Editing a nanobody against an Agrobacterium KTSC domain-containing protein

The target, a KTSC domain-containing protein from Agrobacterium: MIIKETDRFLKTEEEHEVYVIYWVDGVRHYYIIPKGFDGFSARRDRDNISVVDNRISKGFRLIRSSSGNDMLLHEALLEGDLLDRLLEPQDPEAVQEFKKKLELNDEKPALF

The starting nanobody: QVQLQESGGGLVQAGGSLRLSCAASGSGFRINKWGWYRQAPGKQRELVAHSEGPDRIRYADSVKGRFTISRDNAKNTVYLQMNSLKPEDTAVYYCNADVISGSLDLTDYWGQGTQVTVSS

Predicted complex (target, then binder):
């Protein structure tokens, strides 16, 4: 899934690959890695956000969070503590590890 | 729980400088966005600066070129360097953080505010 974010103050448009979709109180949240970030950032679904590619890639899993909310996330985030490390400010190498796991998953043969 | 604590406010002469700090305490969280807001007596709270990372910084037009937001991720601290202060900058300044904690819950936290007074 790819979202487009429009910023009227910076006069920019950015596309972000979405790695987690999280529903809280009926509001969709997109978890992304913006340019220059060393972990996850979040975007609430609102007027400056549009979905420009609504396809969910293979490897995403629908699970329920410990708070009881639905989430859709890439399975690489379920390996070890990688999700927690992308949410913590002390682990700048987590993004590189995640990107390597994404590359390996893209090399797997398709299954039907 | 995340707590925000502001410091660095005070009385300063016009043309002077102040540096505000805001530290987030707690564990198991990530700051999604830092913000500085201000409220003058009888006015609504207004945005001064936002930072969503090194490349996503926004300022109110009234402070551009005079104020600089910066952050220290290792200390979970945001700063507001205020230069060339004017009497119109007199307000209570509030730190704001949009925080990802626990199981991906996104929550706004506010500091209690710090007074900045700029005398002519």
């Amino acid at each position: 899934m790819i979202i487009k974010e429009t910023d009227r103050f910076l006069k920019t448009e950015e596309e972000h690959e979405v790695y987690v979709i999280y529903w809280v109180d009926g509001v969709r949240h997109y978890y992304i890695i913006p340019k220059g970030f060393d972990g996850f950032s979040a975007r609430r679904d609102r007027d400056n956000i549009s979905v420009v590619d609504n396809r969910i890639s293979k490897g995403f899993r629908l699970i329920r969070s410990s708070s009881g909310n639905d989430m859709l996330l890439h399975e690489a985030l379920l390996e070890g503590d990688l999700l927690d490390r992308l949410l913590e400010p002390q682990d700048p190498e987590a993004v590189q590890e995640f990107k390597k796991k994404l590359e390996l998953n893209d090399e797997k043969p398709a299954l039907f | 729980q995340v707590q925000l604590q502001e410091s660095g406010g005070g009385l300063v002469q016009a043309g002077g400088s102040l540096r505000l700090s805001c530290a987030a305490s707690g564990s198991g969280f990530r700051i999604n966005k830092w913000g500085w807001y201000r409220q003058a007596p009888g006015k609504q709270r207004e945005l001064v600066a936002h930072s969503e990372g090194p490349d996503r910084i926004r300022y109110a037009d009234s402070v551009k070129g005079r104020f600089t937001i910066s952050r220290d991720n290792a200390k979970n601290t945001v700063y507001l360097q205020m230069n060339s202060l004017k009497p119109e900058d007199t307000a209570v300044y509030y730190c704001n953080a949009d925080v990802i904690s626990g199981s991906l819950d996104l929550t706004d936290y506010w500091g209690q505010g710090t007074q900045v007074t700029v005398s002519s």

The site lies mostly on target strands and loops, mixing aromatic residues (Phe9, Tyr22, Tyr31, Phe37) with acidic (Glu5, Asp7, Glu14) and basic ones (Arg43, Arg44, Arg46). Every structure and binding outcome here comes from computation rather than measurement. Numbering runs sequentially along each chain, without an antibody scheme.

Q: The starting design is the running best, and it has no reliable docked position from which to read contacts. What happens on changing its CDR2 residue Glu52 to Leu?

A: Predicted binding is essentially unchanged. Trading charge for a hydrophobic group leaves the placement uncertain, and Glu52 stays.

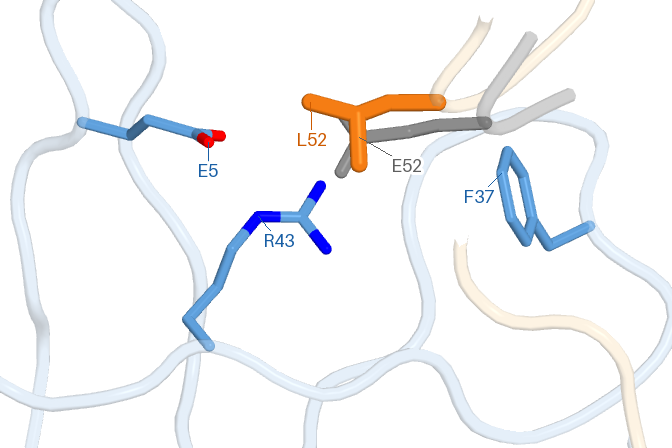
Glu52 to Leu, with the old side chain gray, the new one orange, and target Glu5, Phe37 and Arg43 blue. These views use one predicted model apiece and draw its polar contacts as dashes; some don't hold up in repeat predictions, and the text doesn't count them.

Q: In CDR1, what follows from Asn32 to Trp?

A: This edit is predicted to diminish binding. The bulky ring may be hard to accommodate, but no trustworthy pose shows this.

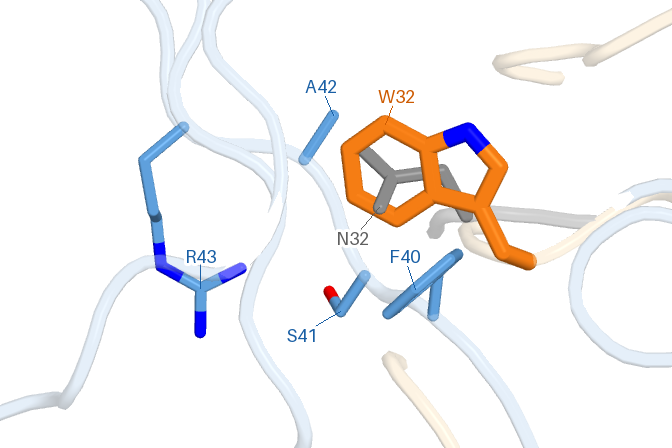
Asn32 to Trp, with target Phe40, Ser41, Ala42 and Arg43.

Q: How does Leu106 to Pro, in CDR3, fare?

A: It is predicted to destabilize the complex. Proline restricts the backbone and might distort the loop, though the docking remains unresolved.

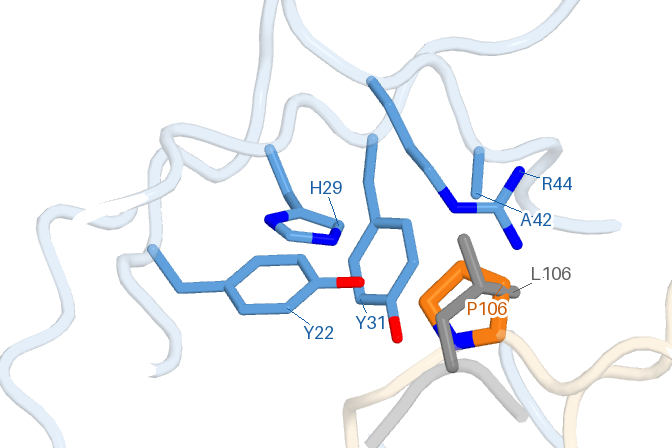
Leu106 to Pro, with target Tyr22, His29, Tyr31, Ala42 and Arg44.

Q: What about Glu52 to Met, a flexible, uncharged replacement?

A: Predicted binding is reduced. No dependable contacts explain why methionine fares worse than leucine.

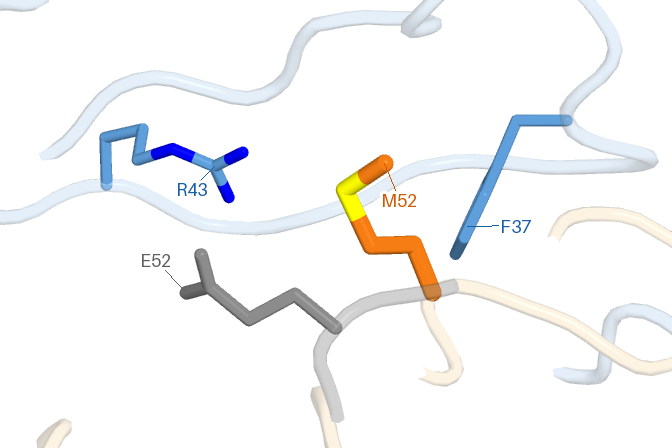
Glu52 to Met, with target Phe37 and Arg43.

Q: Leu106 to Arg puts a positive charge in CDR3. What results?

A: The edit is predicted to diminish binding, and placement is still uncertain. Both arginine and proline fall short of leucine, perhaps because a sizeable hydrophobic side chain suits this position.

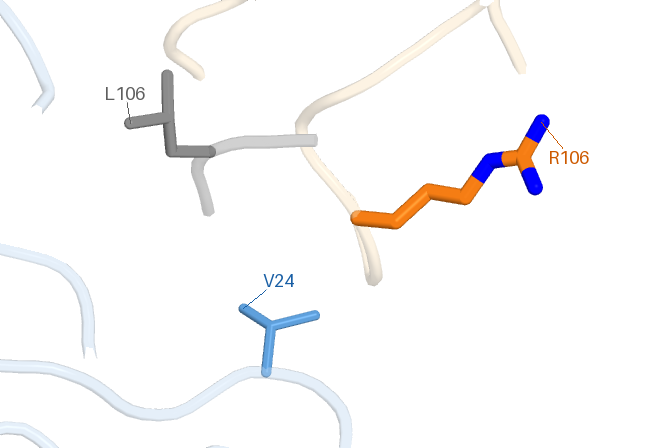
Leu106 to Arg in superimposed designs, with target Val24.

Q: What does Ile100 to Asp, also in CDR3, do?

A: Predicted binding is reduced. Losing hydrophobic surface could be responsible, but the model is too uncertain to say.

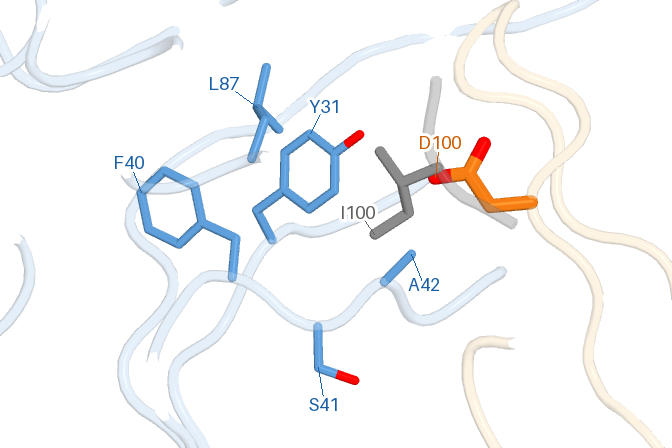
Ile100 to Asp, with target Tyr31, Phe40, Ser41, Ala42 and Leu87.

Q: CDR1 residue Arg30 likewise has no assignable partners. What is the effect of Arg30 to Tyr?

A: Predicted binding stays about the same. The tyrosine rests against target Leu87 and Glu88, but these contacts bring no clear advantage, and the starting design remains the running best.

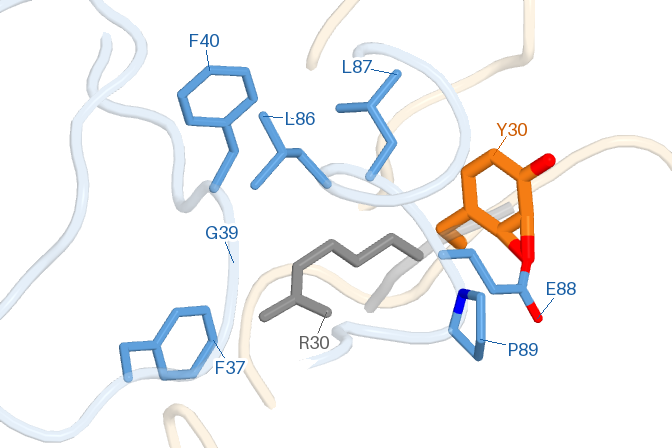
Arg30 to Tyr, with target residues including Phe40, Leu87, Glu88 and Pro89.

Q: The partners of CDR3 residue Leu104 are also undefined. How does Leu104 to His fare?

A: It is predicted to boost binding greatly, and this design becomes the running best. His104 nestles against target Tyr22, Tyr31 and Met71, hydrogen bonding to Tyr31 through its side chain and to Tyr22 through its backbone. A flat, polar ring probably suits these tyrosines because it offers both packing and a hydrogen bond, whereas leucine's side chain can only pack.

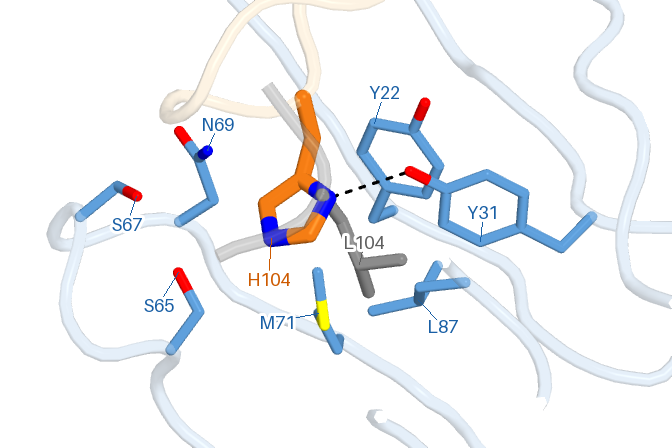
Leu104 to His, with target residues including Tyr22, Tyr31 and Met71.

Q: With His104 lying against target Tyr22, Tyr31 and Met71, what follows from His104 to Ile?

A: Predicted binding is sharply reduced, so His104 is kept. Isoleucine retains the backbone bond to target Tyr22 and touches Tyr22, Val24 and Asn69, but gives up Tyr31 and Met71. Binder Ser103 loses its backbone bond to target Asn69, and binder Asp105 leaves target Val24, while binder Glu52 gains packing against target Ser41. Since leucine and isoleucine both trail histidine badly, hydrophobic bulk alone seems insufficient here.

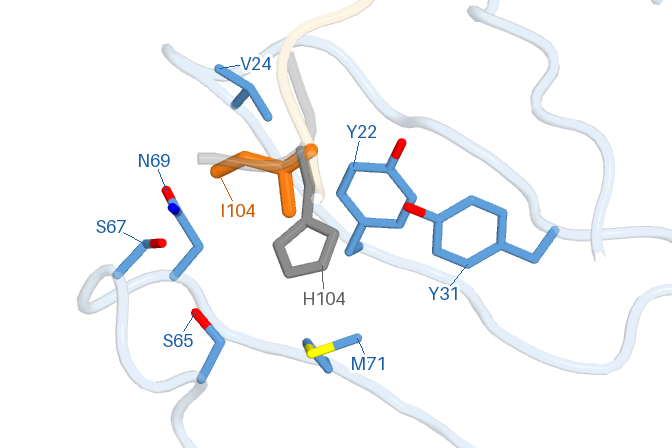
His104 to Ile, with target residues including Tyr22, Val24, Tyr31 and Asn69.

Q: Gly53 in CDR2 only grazes target Phe37. What does Gly53 to Glu do?

A: It is predicted to destabilize the complex severely, and the nanobody can no longer be placed reliably. There may be little room for a charged side chain beside that ring, or the loop may need glycine's backbone freedom.

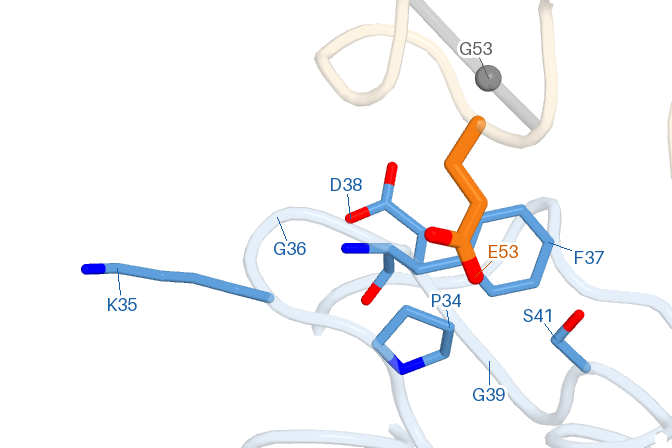
Gly53 to Glu in superimposed designs, with target residues including Pro34, Phe37 and Asp38.

Q: Arg56 in CDR2 forms a salt bridge with target Glu14, leans on Pro34 and hydrogen bonds to the Lys35 backbone, while lying near the target's similarly charged Arg43. What comes of Arg56 to Glu?

A: Predicted binding is reduced. Glutamate contacts target Pro34 and Lys35 and keeps the backbone bond, but now sets a negative charge beside Glu14. Replacing attraction with repulsion is the likely cost. Binder Leu106 also loses its packing against target Arg44.

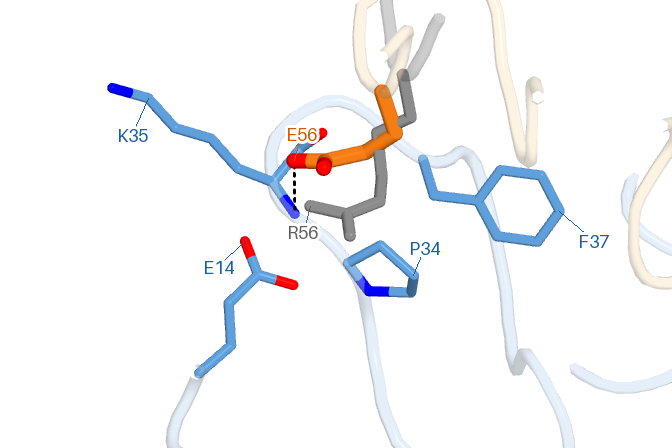
Arg56 to Glu, with target Glu14, Pro34, Lys35 and Phe37.

Q: Starting again from arginine's contacts with target Glu14, Pro34 and Lys35, what about Arg56 to Lys?

A: This edit is also predicted to diminish binding. Lysine forms salt bridges with target Glu5 and Glu14 and remains near Arg43, but loses Pro34 and Lys35. Elsewhere, binder Arg58 gains packing and a salt bridge with target Asp7, while binder Asp108 loses its bridge to target Arg46. Positive charge alone apparently cannot replace arginine, whose broad, flat end may matter for packing.

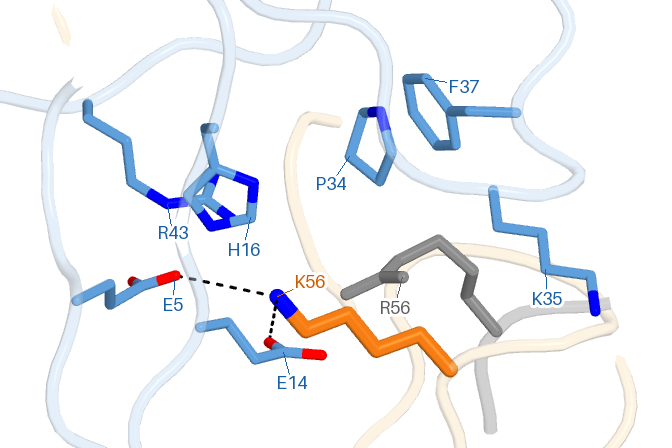
Arg56 to Lys, with target residues including Glu5, Glu14, Pro34 and Arg43.

Q: At the same position beside target Glu14, Pro34 and Lys35, how does Arg56 to Tyr fare?

A: Predicted binding is roughly unchanged, and Arg56 stays. Tyrosine hydrogen bonds to target Glu14 and lies against Pro34. The position therefore seems to reward a favorable polar contact with Glu14 combined with packing against Pro34. Arginine and tyrosine supply both, whereas glutamate and lysine each miss one.

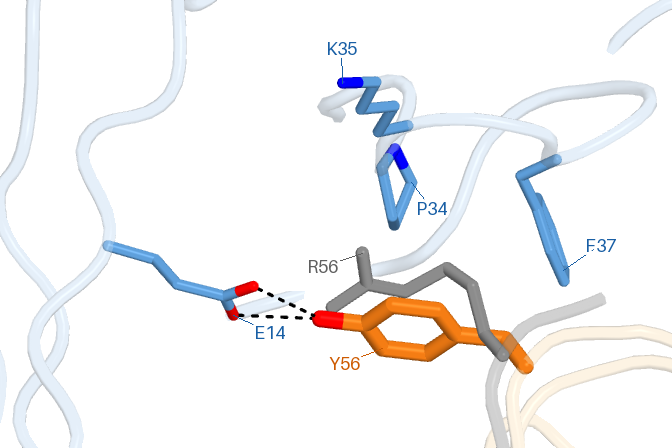
Arg56 to Tyr, with target Glu14, Pro34, Lys35 and Phe37.

Q: In the running best, Glu52 touches target Phe37, hydrogen bonds to Ser41 and forms a salt bridge with Arg43. What is the effect of Glu52 to Trp?

A: The edit is predicted to diminish binding greatly, and no credible docking remains. Tryptophan cannot balance the charge of target Arg43 and may crowd the site.

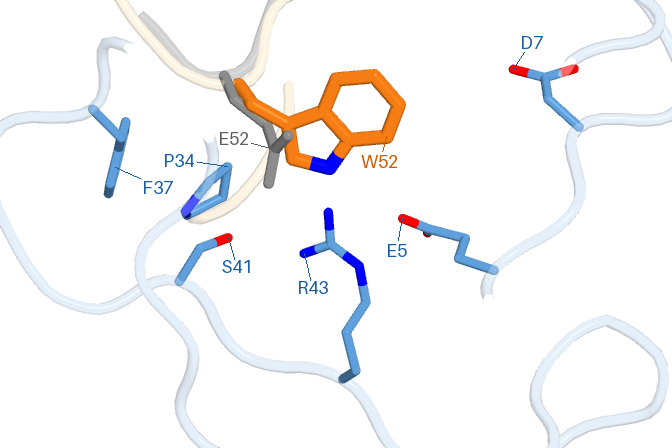
Glu52 to Trp in superimposed designs, with target residues including Phe37, Ser41 and Arg43.

Q: Given those same contacts with target Phe37, Ser41 and Arg43, what does Glu52 to Ile do?

A: It is predicted to destabilize the complex strongly, again leaving the placement uncertain. Isoleucine is much smaller than tryptophan, so losing glutamate's polar contacts is the likelier shared cause. Leucine's earlier neutral result comes from the starting design, which may have had no settled interface to lose.

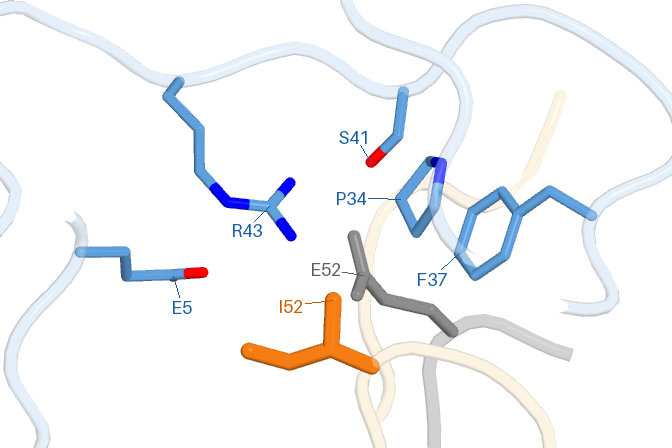
Glu52 to Ile, with target Glu5, Pro34, Phe37, Ser41 and Arg43.

Q: Gly102 in CDR3 hydrogen bonds through its backbone to target Ser67. What follows from Gly102 to Arg?

A: Predicted binding is improved, and the edit joins the running best. The backbone bond to target Ser67 persists and the side chain gains no partner, so the contacts do not explain the improvement. Replacing glycine might steady the loop.

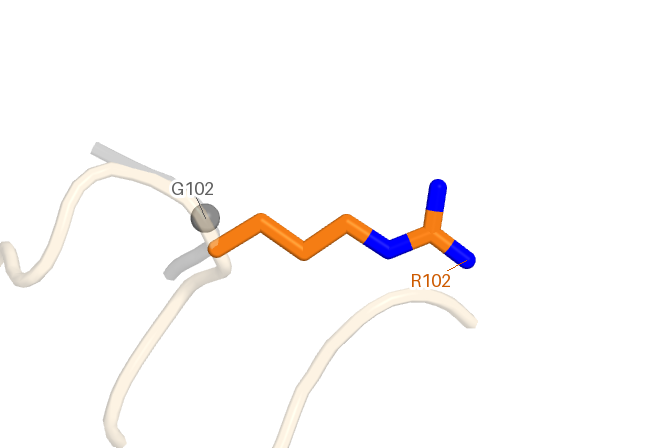
Gly102 to Arg, with no target residue near enough to be drawn.

The best design overall carries Leu104 to His and Gly102 to Arg. Its predicted binding is greatly improved over the start, although the modelled interface is only moderately certain.

Its sequence: QVQLQESGGGLVQAGGSLRLSCAASGSGFRINKWGWYRQAPGKQRELVAHSEGPDRIRYADSVKGRFTISRDNAKNTVYLQMNSLKPEDTAVYYCNADVISRSHDLTDYWGQGTQVTVSS

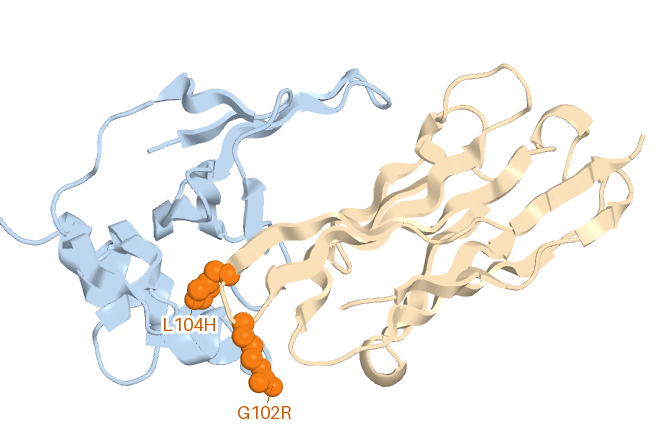
The whole final complex, with the target pale blue, the binder pale orange, and the His104 and Arg102 side chains as orange spheres.

Against this target, the predictions favor a polar ring at binder position 104, where histidine meets target Tyr22, Tyr31 and Met71, and glutamate at 52, facing target Ser41 and Arg43. At 56 they favor arginine or tyrosine, able to engage target Glu14 while covering Pro34. They also prefer arginine to glycine at 102, for unclear reasons.

Supporting contacts in the final model include binder Asn32 with target Ser41 and Ala42, binder Ile100 and Leu106 against target Ala42, and binder Arg30 with the target's Phe40 and Leu87 backbones. Edits at these positions are tested only in the uncertain starting design, where none helps. No trial probes the framework's Tyr37 and Leu47 against target Phe9, or binder Asp108's salt bridges with target Arg44 and Arg46.

The predictions argue against aliphatic residues at binder position 104, hydrophobic replacements at 52, glutamate at 53 or 56, and treating lysine as interchangeable with Arg56.